Side-chain substitutions in a minibinder against ribosomal protein bL17

The binding site on large ribosomal subunit protein bL17 from Chloroflexota posed a mixed chemical problem. Across its helices and strands, nonpolar patches lay among lysines and arginines, so a binder had to cover greasy surface while accommodating positive charge.

Target sequence: MAHLRAGKKFGHGQGHRNAIMKGLVRSLVLHEQIKTTEAKAKATRPVAEKIISLGCRAARVLDQGDTPENRAKAVHLRRQAFAFIQDNVVIRKVFDDLASRYKDRAGGYTRVVKLGHRTGDAAPISVIELVG

Starting binder, 84 residues in three helices with connecting loops: QEEEEELEKAIEARLEKEVKAELDKDGDPKEEMKVFQKVFNYYMDKEEAEGEEDEEDYVVLDPNNPANLPDLELLEKKKKAQAQ

In silico complex, binder last:
Amino acid sequence: MAHLRAGKKFGHGQGHRNAIMKGLVRSLVLHEQIKTTEAKAKATRPVAEKIISLGCRAARVLDQGDTPENRAKAVHLRRQAFAFIQDNVVIRKVFDDLASRYKDRAGGYTRVVKLGHRTGDAAPISVIELVG
Amino acid sequence: QEEEEELEKAIEARLEKEVKAELDKDGDPKEEMKVFQKVFNYYMDKEEAEGEEDEEDYVVLDPNNPANLPDLELLEKKKKAQAQ
């Protein structure tokens, strides 16, 4: 059974799209501000928001007390985040840095700011950044 | 046309609602990732239909790089406008 090459989106480039997604999440987490197309910015937010929220939850658990039970919960949350993005550099940044910054925030860790179009009617350009 | 723009807005609003539901719950990561992939694929399909296949997926804005200053200035202006 061949992939659906005849213009079908689902059978073409999914591995490539996953690589794009992970690269965008990595760049956003590491650089905290990137310019990209509006489509890519909106496409990146869900995974980035989820991973940061897991880190924030782990930080809050550890704030309740540095006990073996709470350390185990934090490890579990870290492993859940790794299931979304298999990138130790990203996970370390989120859990060791961003989590402490955002642990008291109720969500909304990213912001998309529209910059307008490139030349003519080209794709809309935006900045996606970590808040605060 | 105008009807197509309204349809796009409705689809994107629905996708945002689905994402919010996944962000608010403590579910199975494999199932949650399917929703996030669905959203990602929607936006990538939209971008490909517009004929934009850039080799560079993003640009890091560095205030020490003069080529980035126009974008940084525009970003500041847009952020001020949104705060009003």
């Amino acid at each position: 059974m061949a992939h659906l090459r005849a213009g079908k989106k689902f059978g073409h480039g999914q591995g490539h799209r996953n690589a794009i997604m992970k690269g965008l999440v990595r760049s956003l987490v590491l650089h905290e501000q990137i310019k990209t197309t509006e489509a890519k910015a909106k496409a990146t937010r869900p995974v980035a928001e989820k991973i940061i929220s897991l880190g924030c939850r782990a930080a809050r658990v550890l704030d309740q007390g540095d006990t073996p039970e709470n350390r185990a919960k934090a490890v579990h949350l870290r492993r859940q985040a790794f299931a979304f993005i298999q990138d130790n550099v990203v996970i370390r940044k989120v859990f060791d840095d961003l989590a402490s910054r955002y642990k008291d925030r109720a969500g909304g860790y990213t912001r998309v700011v529209k910059l307008g179009h490139r030349t003519g009617d080209a794709a809309p350009i935006s900045v996606i950044e970590l808040v605060g | 046309q105008e009807e197509e723009e309204e349809l796009e807005k409705a689809i994107e609003a629905r996708l945002e609602k689905e994402v919010k539901a996944e962000l608010d719950k403590d579910g199975d990561p494999k199932e949650e990732m399917k929703v996030f992939q669905k959203v990602f694929n929607y936006y990538m399909d939209k971008e490909e239909a517009e004929g934009e296949e850039d080799e560079e997926d993003y640009v890091v804005l560095d205030p020490n790089n003069p080529a980035n200053l126009p974008d940084l200035e525009l970003l500041e202006k847009k952020k001020k406008a949104q705060a009003q």

All structures and outcomes described here came from model predictions rather than experiments. Each round altered the current lead, initially the starting binder, and substituted positions always belong to the binder.

Round 1 made Met44Phe + Tyr58Leu. Met44 had rested on target Arg17 and Lys40, while Tyr58 lay against target Leu24 and Ile34 and hydrogen-bonded to Ser27. Predicted binding was essentially unchanged, and the starting binder remained the lead. Phe44 exchanged Lys40 for target Ile20, and Leu58 gave up Leu24 and the hydrogen bond. Either both positions were tolerant or their effects offset each other.

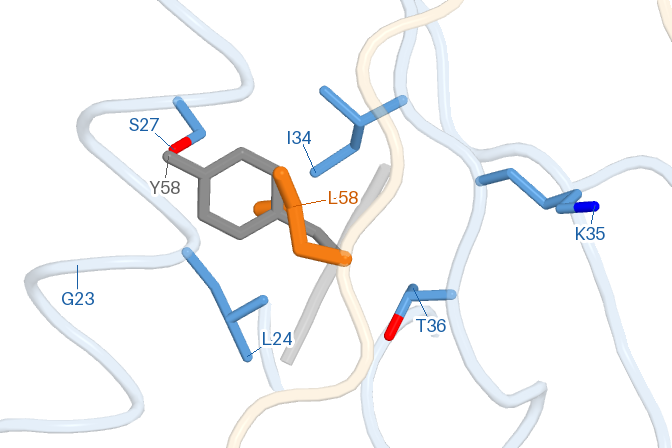
Tyr58Leu beside target Leu24, Ser27 and Ile34, with the old side chain in gray, the new one in orange and target residues in blue. Here and below, any dashes link polar atoms that lie close in one sampled model; some don't hold up in repeat predictions, and the text doesn't count them.

Round 2 introduced Val19Leu + Leu74Asn, at residues touching target Pro46 and Leu115, respectively. This form was predicted to grip less tightly and was dropped. Both contacts persisted, and Asn74 added a hydrogen bond to the Leu115 backbone. That bond may not have repaid the replacement of hydrocarbon with a polar amide.

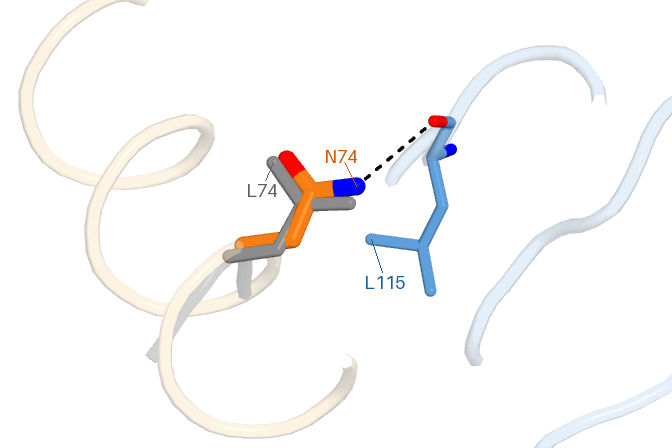
Leu74Asn beside target Leu115.

Round 3 tested Phe36Tyr + Tyr43Glu in the second helix. Phe36 had sat among target Pro46, Val47, Lys50 and Phe84, and Tyr43 had covered target Ala39, Lys42 and Ala43. Computed affinity turned out lower, so the lead stood. Both replacements kept those neighbors, but binder Glu12 lost its salt bridge to target Lys42. Added polarity on largely nonpolar surfaces was a plausible cause.

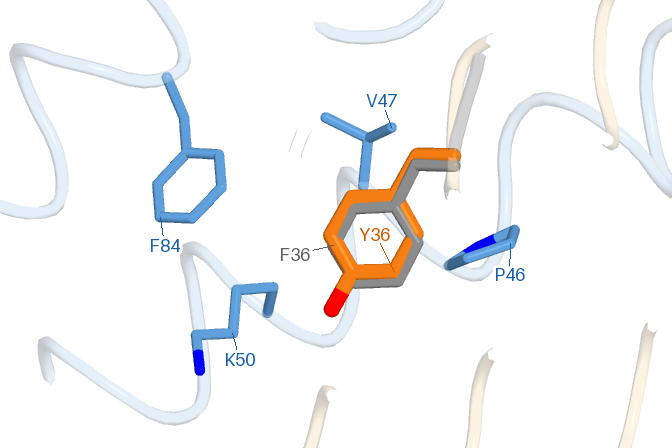
Phe36Tyr among target Pro46, Val47, Lys50 and Phe84.

Round 4 combined Leu61Arg + Leu75Glu. Leu61 had leaned on target Lys35, and Leu75 on the strand residues Val113, Leu115 and Val127. Modelled binding weakened, and the pair was discarded. Neither new residue held a steady contact, and the binder shifted position. Arginine beside a lysine and glutamate on a greasy patch were both likely mismatches.

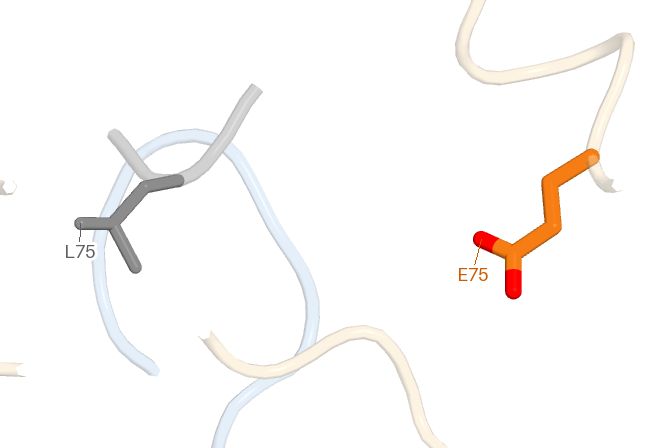
Leu75Glu, with the old binder overlaid on the new pose and no target residue near enough to draw.

Round 5 made Asp54Leu + Leu75Phe. Asp54, in the long loop, had no stable partner, while Leu75 occupied the same strand patch. This variant was predicted to grip more tightly and became the current lead. Leu54 reached target Thr36, Thr37 and Ile125, while Phe75 kept Val113 and Val127 and traded Leu115 for Glu129. Greater nonpolar coverage probably helped, although the two contributions were not separated.

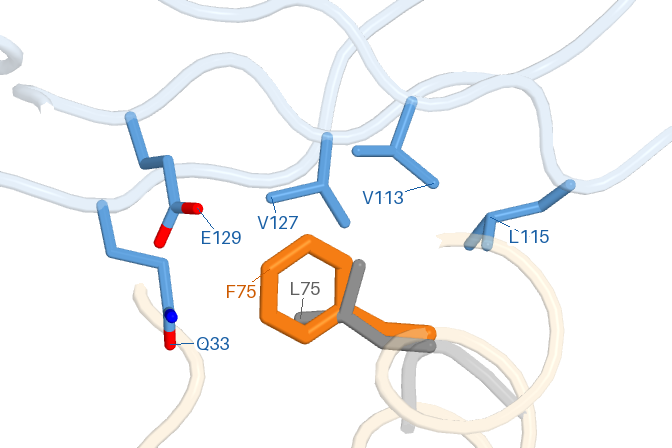
Leu75Phe among target Gln33, Val113, Leu115, Val127 and Glu129.

Round 6 introduced Gln37Lys + Glu56Leu. Gln37 had only grazed target Asn18, and Glu56 lacked a consistent contact. Predicted affinity rose, and both were carried forward. Lys37 remained peripheral, but Leu56 settled on target Gly23 and Leu24, suggesting useful hydrophobic burial. Binder Leu54 now met target His16 through a backbone hydrogen bond and rested on Arg17, and binder Asp57 gained a salt bridge to target Lys40.

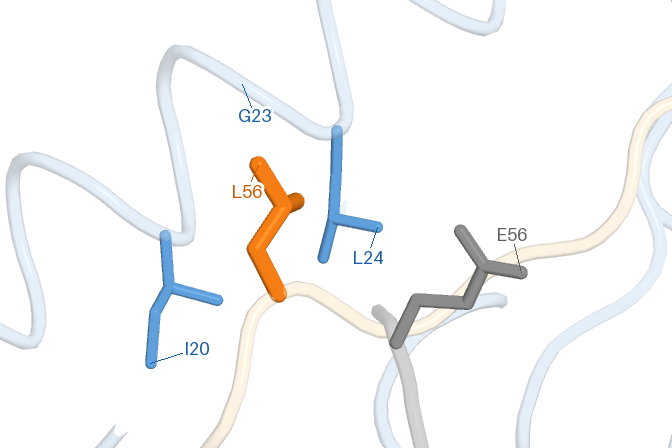
Glu56Leu near target Ile20, Gly23 and Leu24, with the old binder overlaid on the new pose.

Round 7 tested Phe36Leu + Val60Met, replacing the ring between target Pro46 and Phe84 and a valine touching target His31. Binding was predicted to weaken relative to the current lead, which was retained. Both residues kept their partners, but binder Glu22 and Lys25 lost backbone hydrogen bonds to target Lys50. The smaller leucine may have supported this region less well.

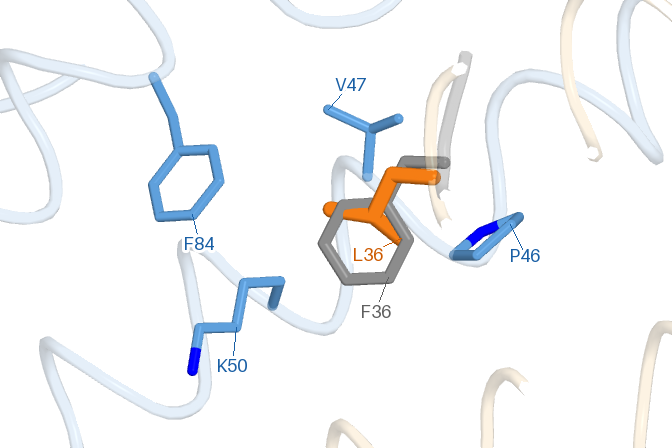
Phe36Leu among target Pro46, Val47, Lys50 and Phe84.

Round 8 paired Phe36Thr + Tyr58Phe, removing that same ring and the hydroxyl bonded to target Ser27. The modelled grip was looser, and neither was kept. Thr36 no longer reached target Lys50 or Phe84, whereas Phe58 lay against target Leu24, Ser27 and Ile34. Because round 1 had tolerated losing the Ser27 bond, the shortened residue 36 was the likelier cause.

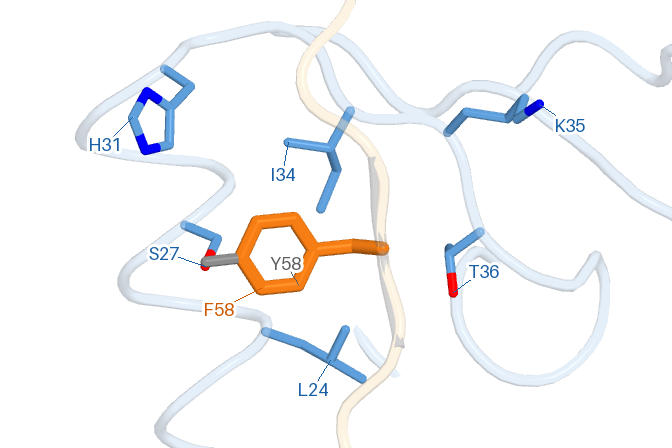
Tyr58Phe beside target Leu24, Ser27 and Ile34.

Round 9 made Glu48Val + Glu52Ile. Glu48 had formed a salt bridge with target Arg17, and Glu52 had touched target Ala123. Computed affinity came out higher, making this the current lead. Val48 scarcely reached Arg17, Ile52 stayed on Ala123, and binder Asp57 gained a salt bridge to target Arg118. Isoleucine probably suited the alanine better, and the lost bridge may have been expendable because binder Asp45 also paired with Arg17.

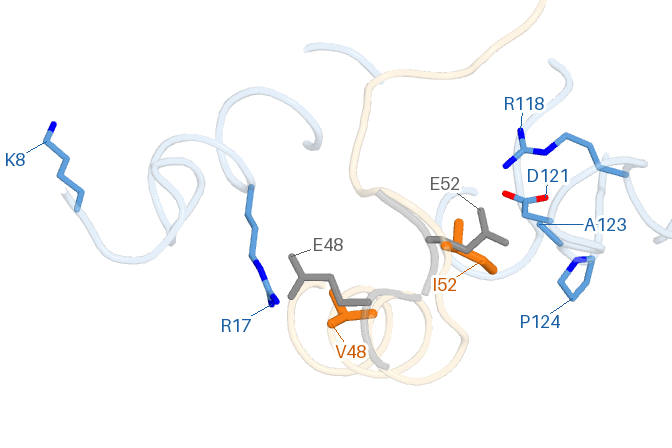
Glu48Val + Glu52Ile near target Arg17, Arg118, Asp121 and Ala123.

Round 10 introduced Leu61Gln + Gln82Tyr. Leu61 had rested on target Lys35, and Gln82 had hydrogen-bonded to the backbone of target Val112. Predicted binding weakened sharply, and the pair was rejected. Gln61 touched target Gln33 and Lys35, while Tyr82 lay on target Val113 and Lys114 without the hydrogen bond. Losing that bond and the leucine's nonpolar surface may have mattered, but the contacts did not explain so large a decline.

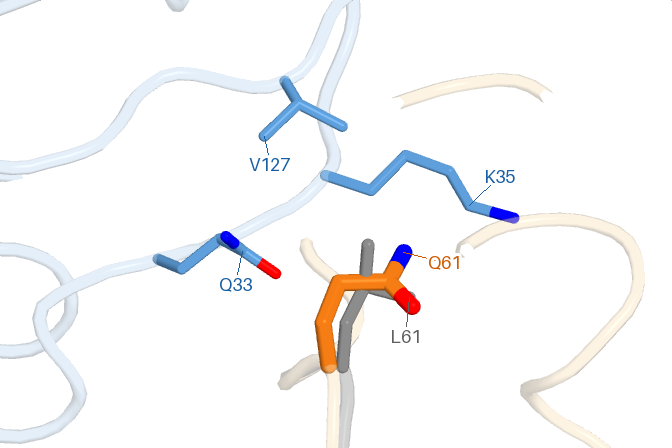
Leu61Gln near target Gln33, Lys35 and Val127.

Round 11 tested Asp26Pro + Leu54Met. Asp26 had formed a salt bridge with target Arg57 and a hydrogen bond with Gln80, while Leu54 adjoined target His16 and Arg17. This form was predicted to grip far less tightly and was discarded. Pro26 made neither polar interaction, Met54 moved to target Thr37, and binder Asp57 lost its bridge to target Lys40. Disturbing both loops probably compounded the cost.

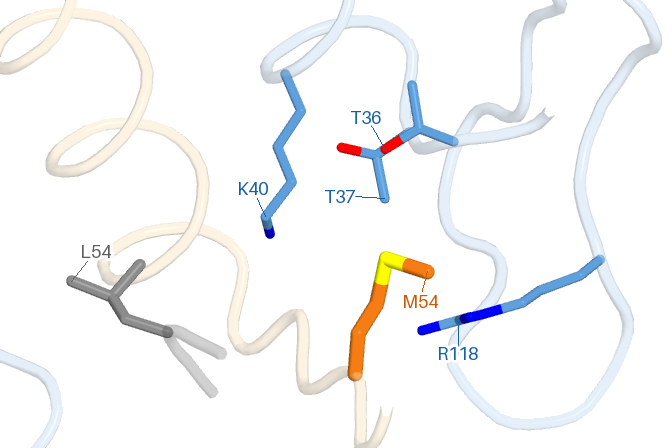
Leu54Met near target Thr36, Thr37, Lys40 and Arg118, with the old binder overlaid on the new pose.

Round 12 combined Val19Ala + Glu55Ser. Val19 had touched target Pro46, and Glu55 had only brushed target Ile20 and Lys40. Modelled affinity was about the same, so the lead stood. The smaller residues preserved those contacts, suggesting that neither original side chain contributed much.

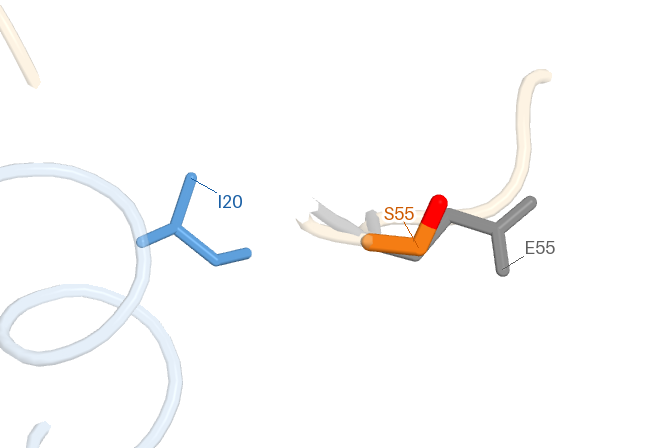
Glu55Ser near target Ile20.

Round 13 made Phe40Ile + Lys78Asp. Phe40 had spanned target Arg17, Ile20, Met21 and Ala43, and Lys78 had lain on target Leu115. Predicted binding weakened, and neither was adopted. Ile40 retained only Met21, while Asp78 left Leu115 and merely skimmed target Val113 and Lys114. Both replacements appeared to lack the necessary reach.

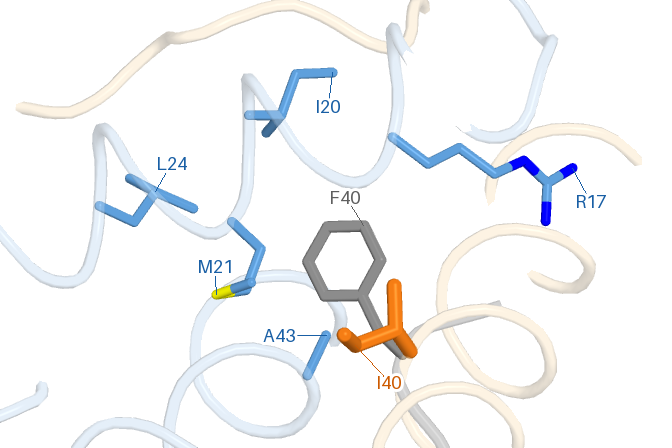
Phe40Ile near target Arg17, Ile20, Met21 and Ala43.

Round 14 introduced Lys25Gln + Lys37Gln, the latter restoring the starting residue. Lys25 had made a backbone hydrogen bond with target Lys50, and Lys37 had grazed target Gln14 and Asn18. The variant was expected to hold less tightly, so both lysines stayed. Gln25 kept the backbone bond and Gln37 added a hydrogen bond to Asn18, leaving the decline unexplained by the contacts.

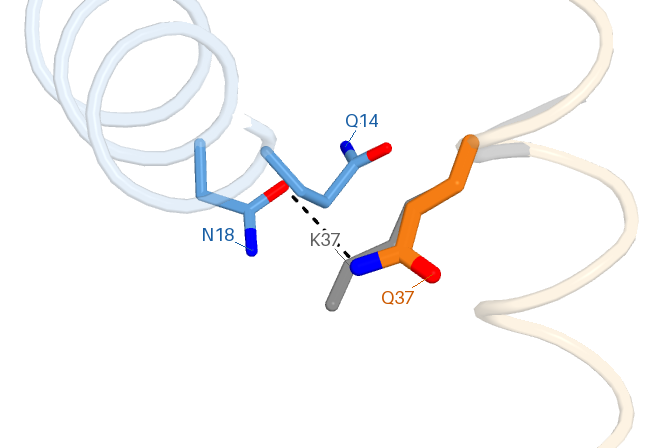
Lys37Gln near target Gln14 and Asn18.

Round 15 tested Asp26Glu + Leu54Phe, enlarging the residues that engaged target Arg57 and Gln80, and target His16 and Arg17, respectively. Computed affinity fell, and the lead was retained. Glu26 kept the salt bridge but lost Gln80. Phe54 spread across target Gly11, His12, His16, Arg17 and Ile20, but its backbone bond disappeared, as did the bridge from binder Asp57 to target Lys40. Broader contact apparently did not compensate for the altered polar interactions.

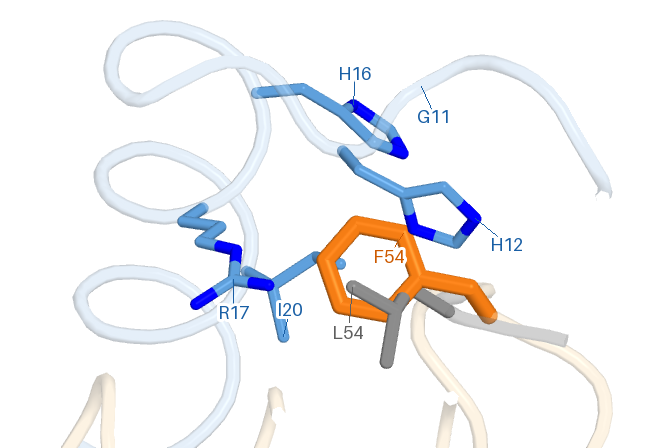
Leu54Phe against target Gly11, His12, His16, Arg17 and Ile20.

Round 16 paired Val60Ile + Gln82Thr, at residues contacting target His31 and the Val112 backbone, respectively. Modelled binding weakened, and the pair was dropped. Ile60 stayed on His31, but Thr82 found no lasting partner. Threonine was probably too short to make the hydrogen bond, which had also been lost in round 10.

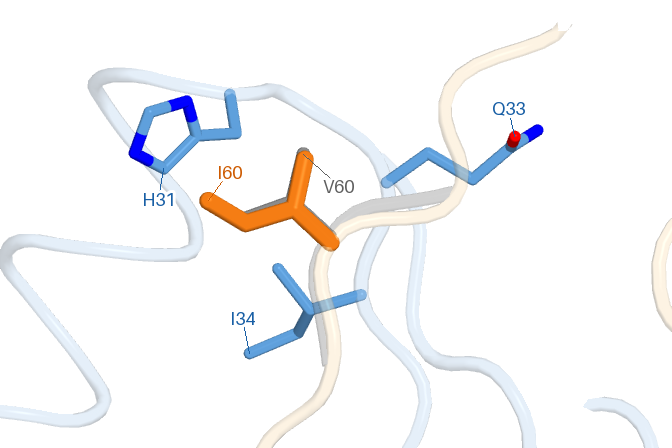
Val60Ile near target His31, Gln33 and Ile34.

Round 17 made Glu12Arg + Leu56Ile. Glu12 had paired with target Lys42, and Leu56 had covered target Gly23 and Leu24. The predicted grip loosened, so neither was kept. Arg12 made no stable contact, and Ile56 exchanged Leu24 for target Ile20. The charge reversal was a likely cause, although the different branching may have contributed.

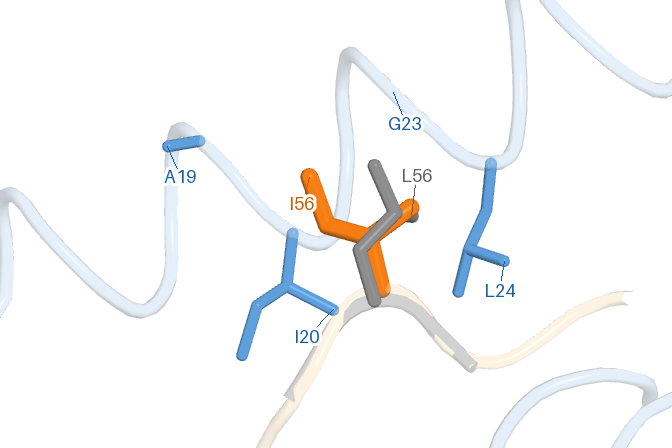
Leu56Ile near target Ala19, Ile20, Gly23 and Leu24.

Round 18 introduced Tyr43Ala + Lys79Arg. Tyr43 had covered target Ala39, Lys42 and Ala43, while Lys79 bridged to target Glu129 beside Val113 and the like-charged Arg111. Predicted affinity turned out lower, and the lead stood. Arg79 reproduced the lysine's contacts, but Ala43 of the binder reached only target Ala39. As in round 3, binder Glu12 lost target Lys42, suggesting that the tyrosine supported this salt bridge.

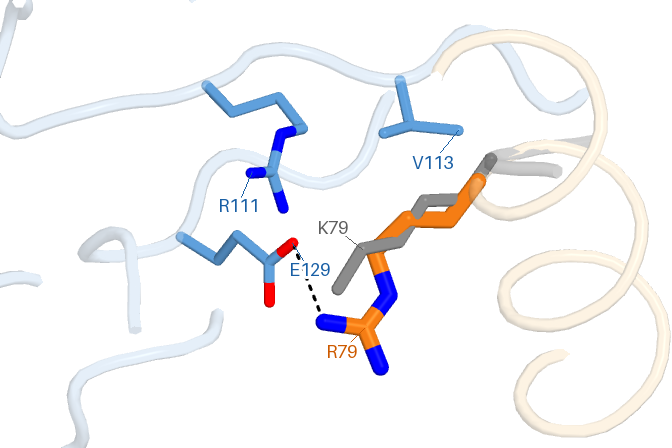
Lys79Arg near target Arg111, Val113 and Glu129.

The best design was therefore the round 9 lead, carrying Gln37Lys + Glu48Val + Glu52Ile + Asp54Leu + Glu56Leu + Leu75Phe. It was predicted to bind far better than the starting binder, with a confidently modelled interface.

Final sequence: QEEEEELEKAIEARLEKEVKAELDKDGDPKEEMKVFKKVFNYYMDKEVAEGIELELDYVVLDPNNPANLPDLELFEKKKKAQAQ

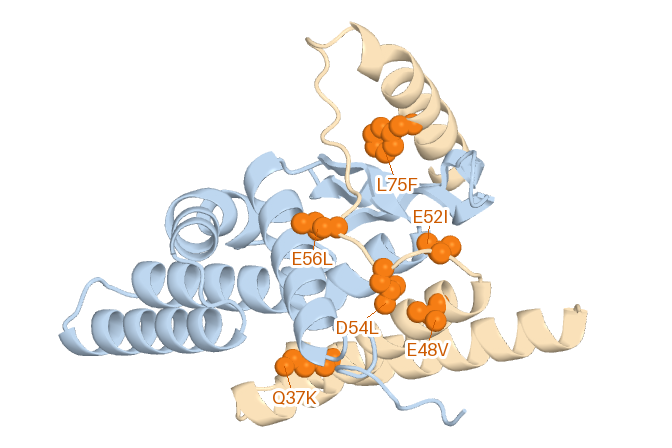
The whole final complex, with the target in pale blue, the binder in pale orange and side chains that differ from the start as orange spheres.

Since substitutions came in pairs, preferences at individual positions remained inferences. The predictions favored an aromatic core of binder Phe36, Phe40 and Tyr43 against the target helices. They also favored aliphatic loop residues, namely Ile52, Leu54, Leu56 and Leu61, with Leu74 and Phe75 covering the target's nonpolar strand patch. Around these, the preferred designs kept binder Glu12, Asp26 and Asp57 opposite target Lys42, Arg57 and Lys40, respectively, and binder Gln82 within reach of the target Val112 backbone. Smaller residues were tolerated at binder positions 19 and 55.

The predictions argued against shrinking the core aromatics, placing polar groups on nonpolar patches, or setting positive charge opposite target lysines. Despite the site's basic character, every predicted gain replaced at least one acidic binder residue with a hydrophobic one, favoring acids at specific pairing sites and nonpolar side chains along the long loop.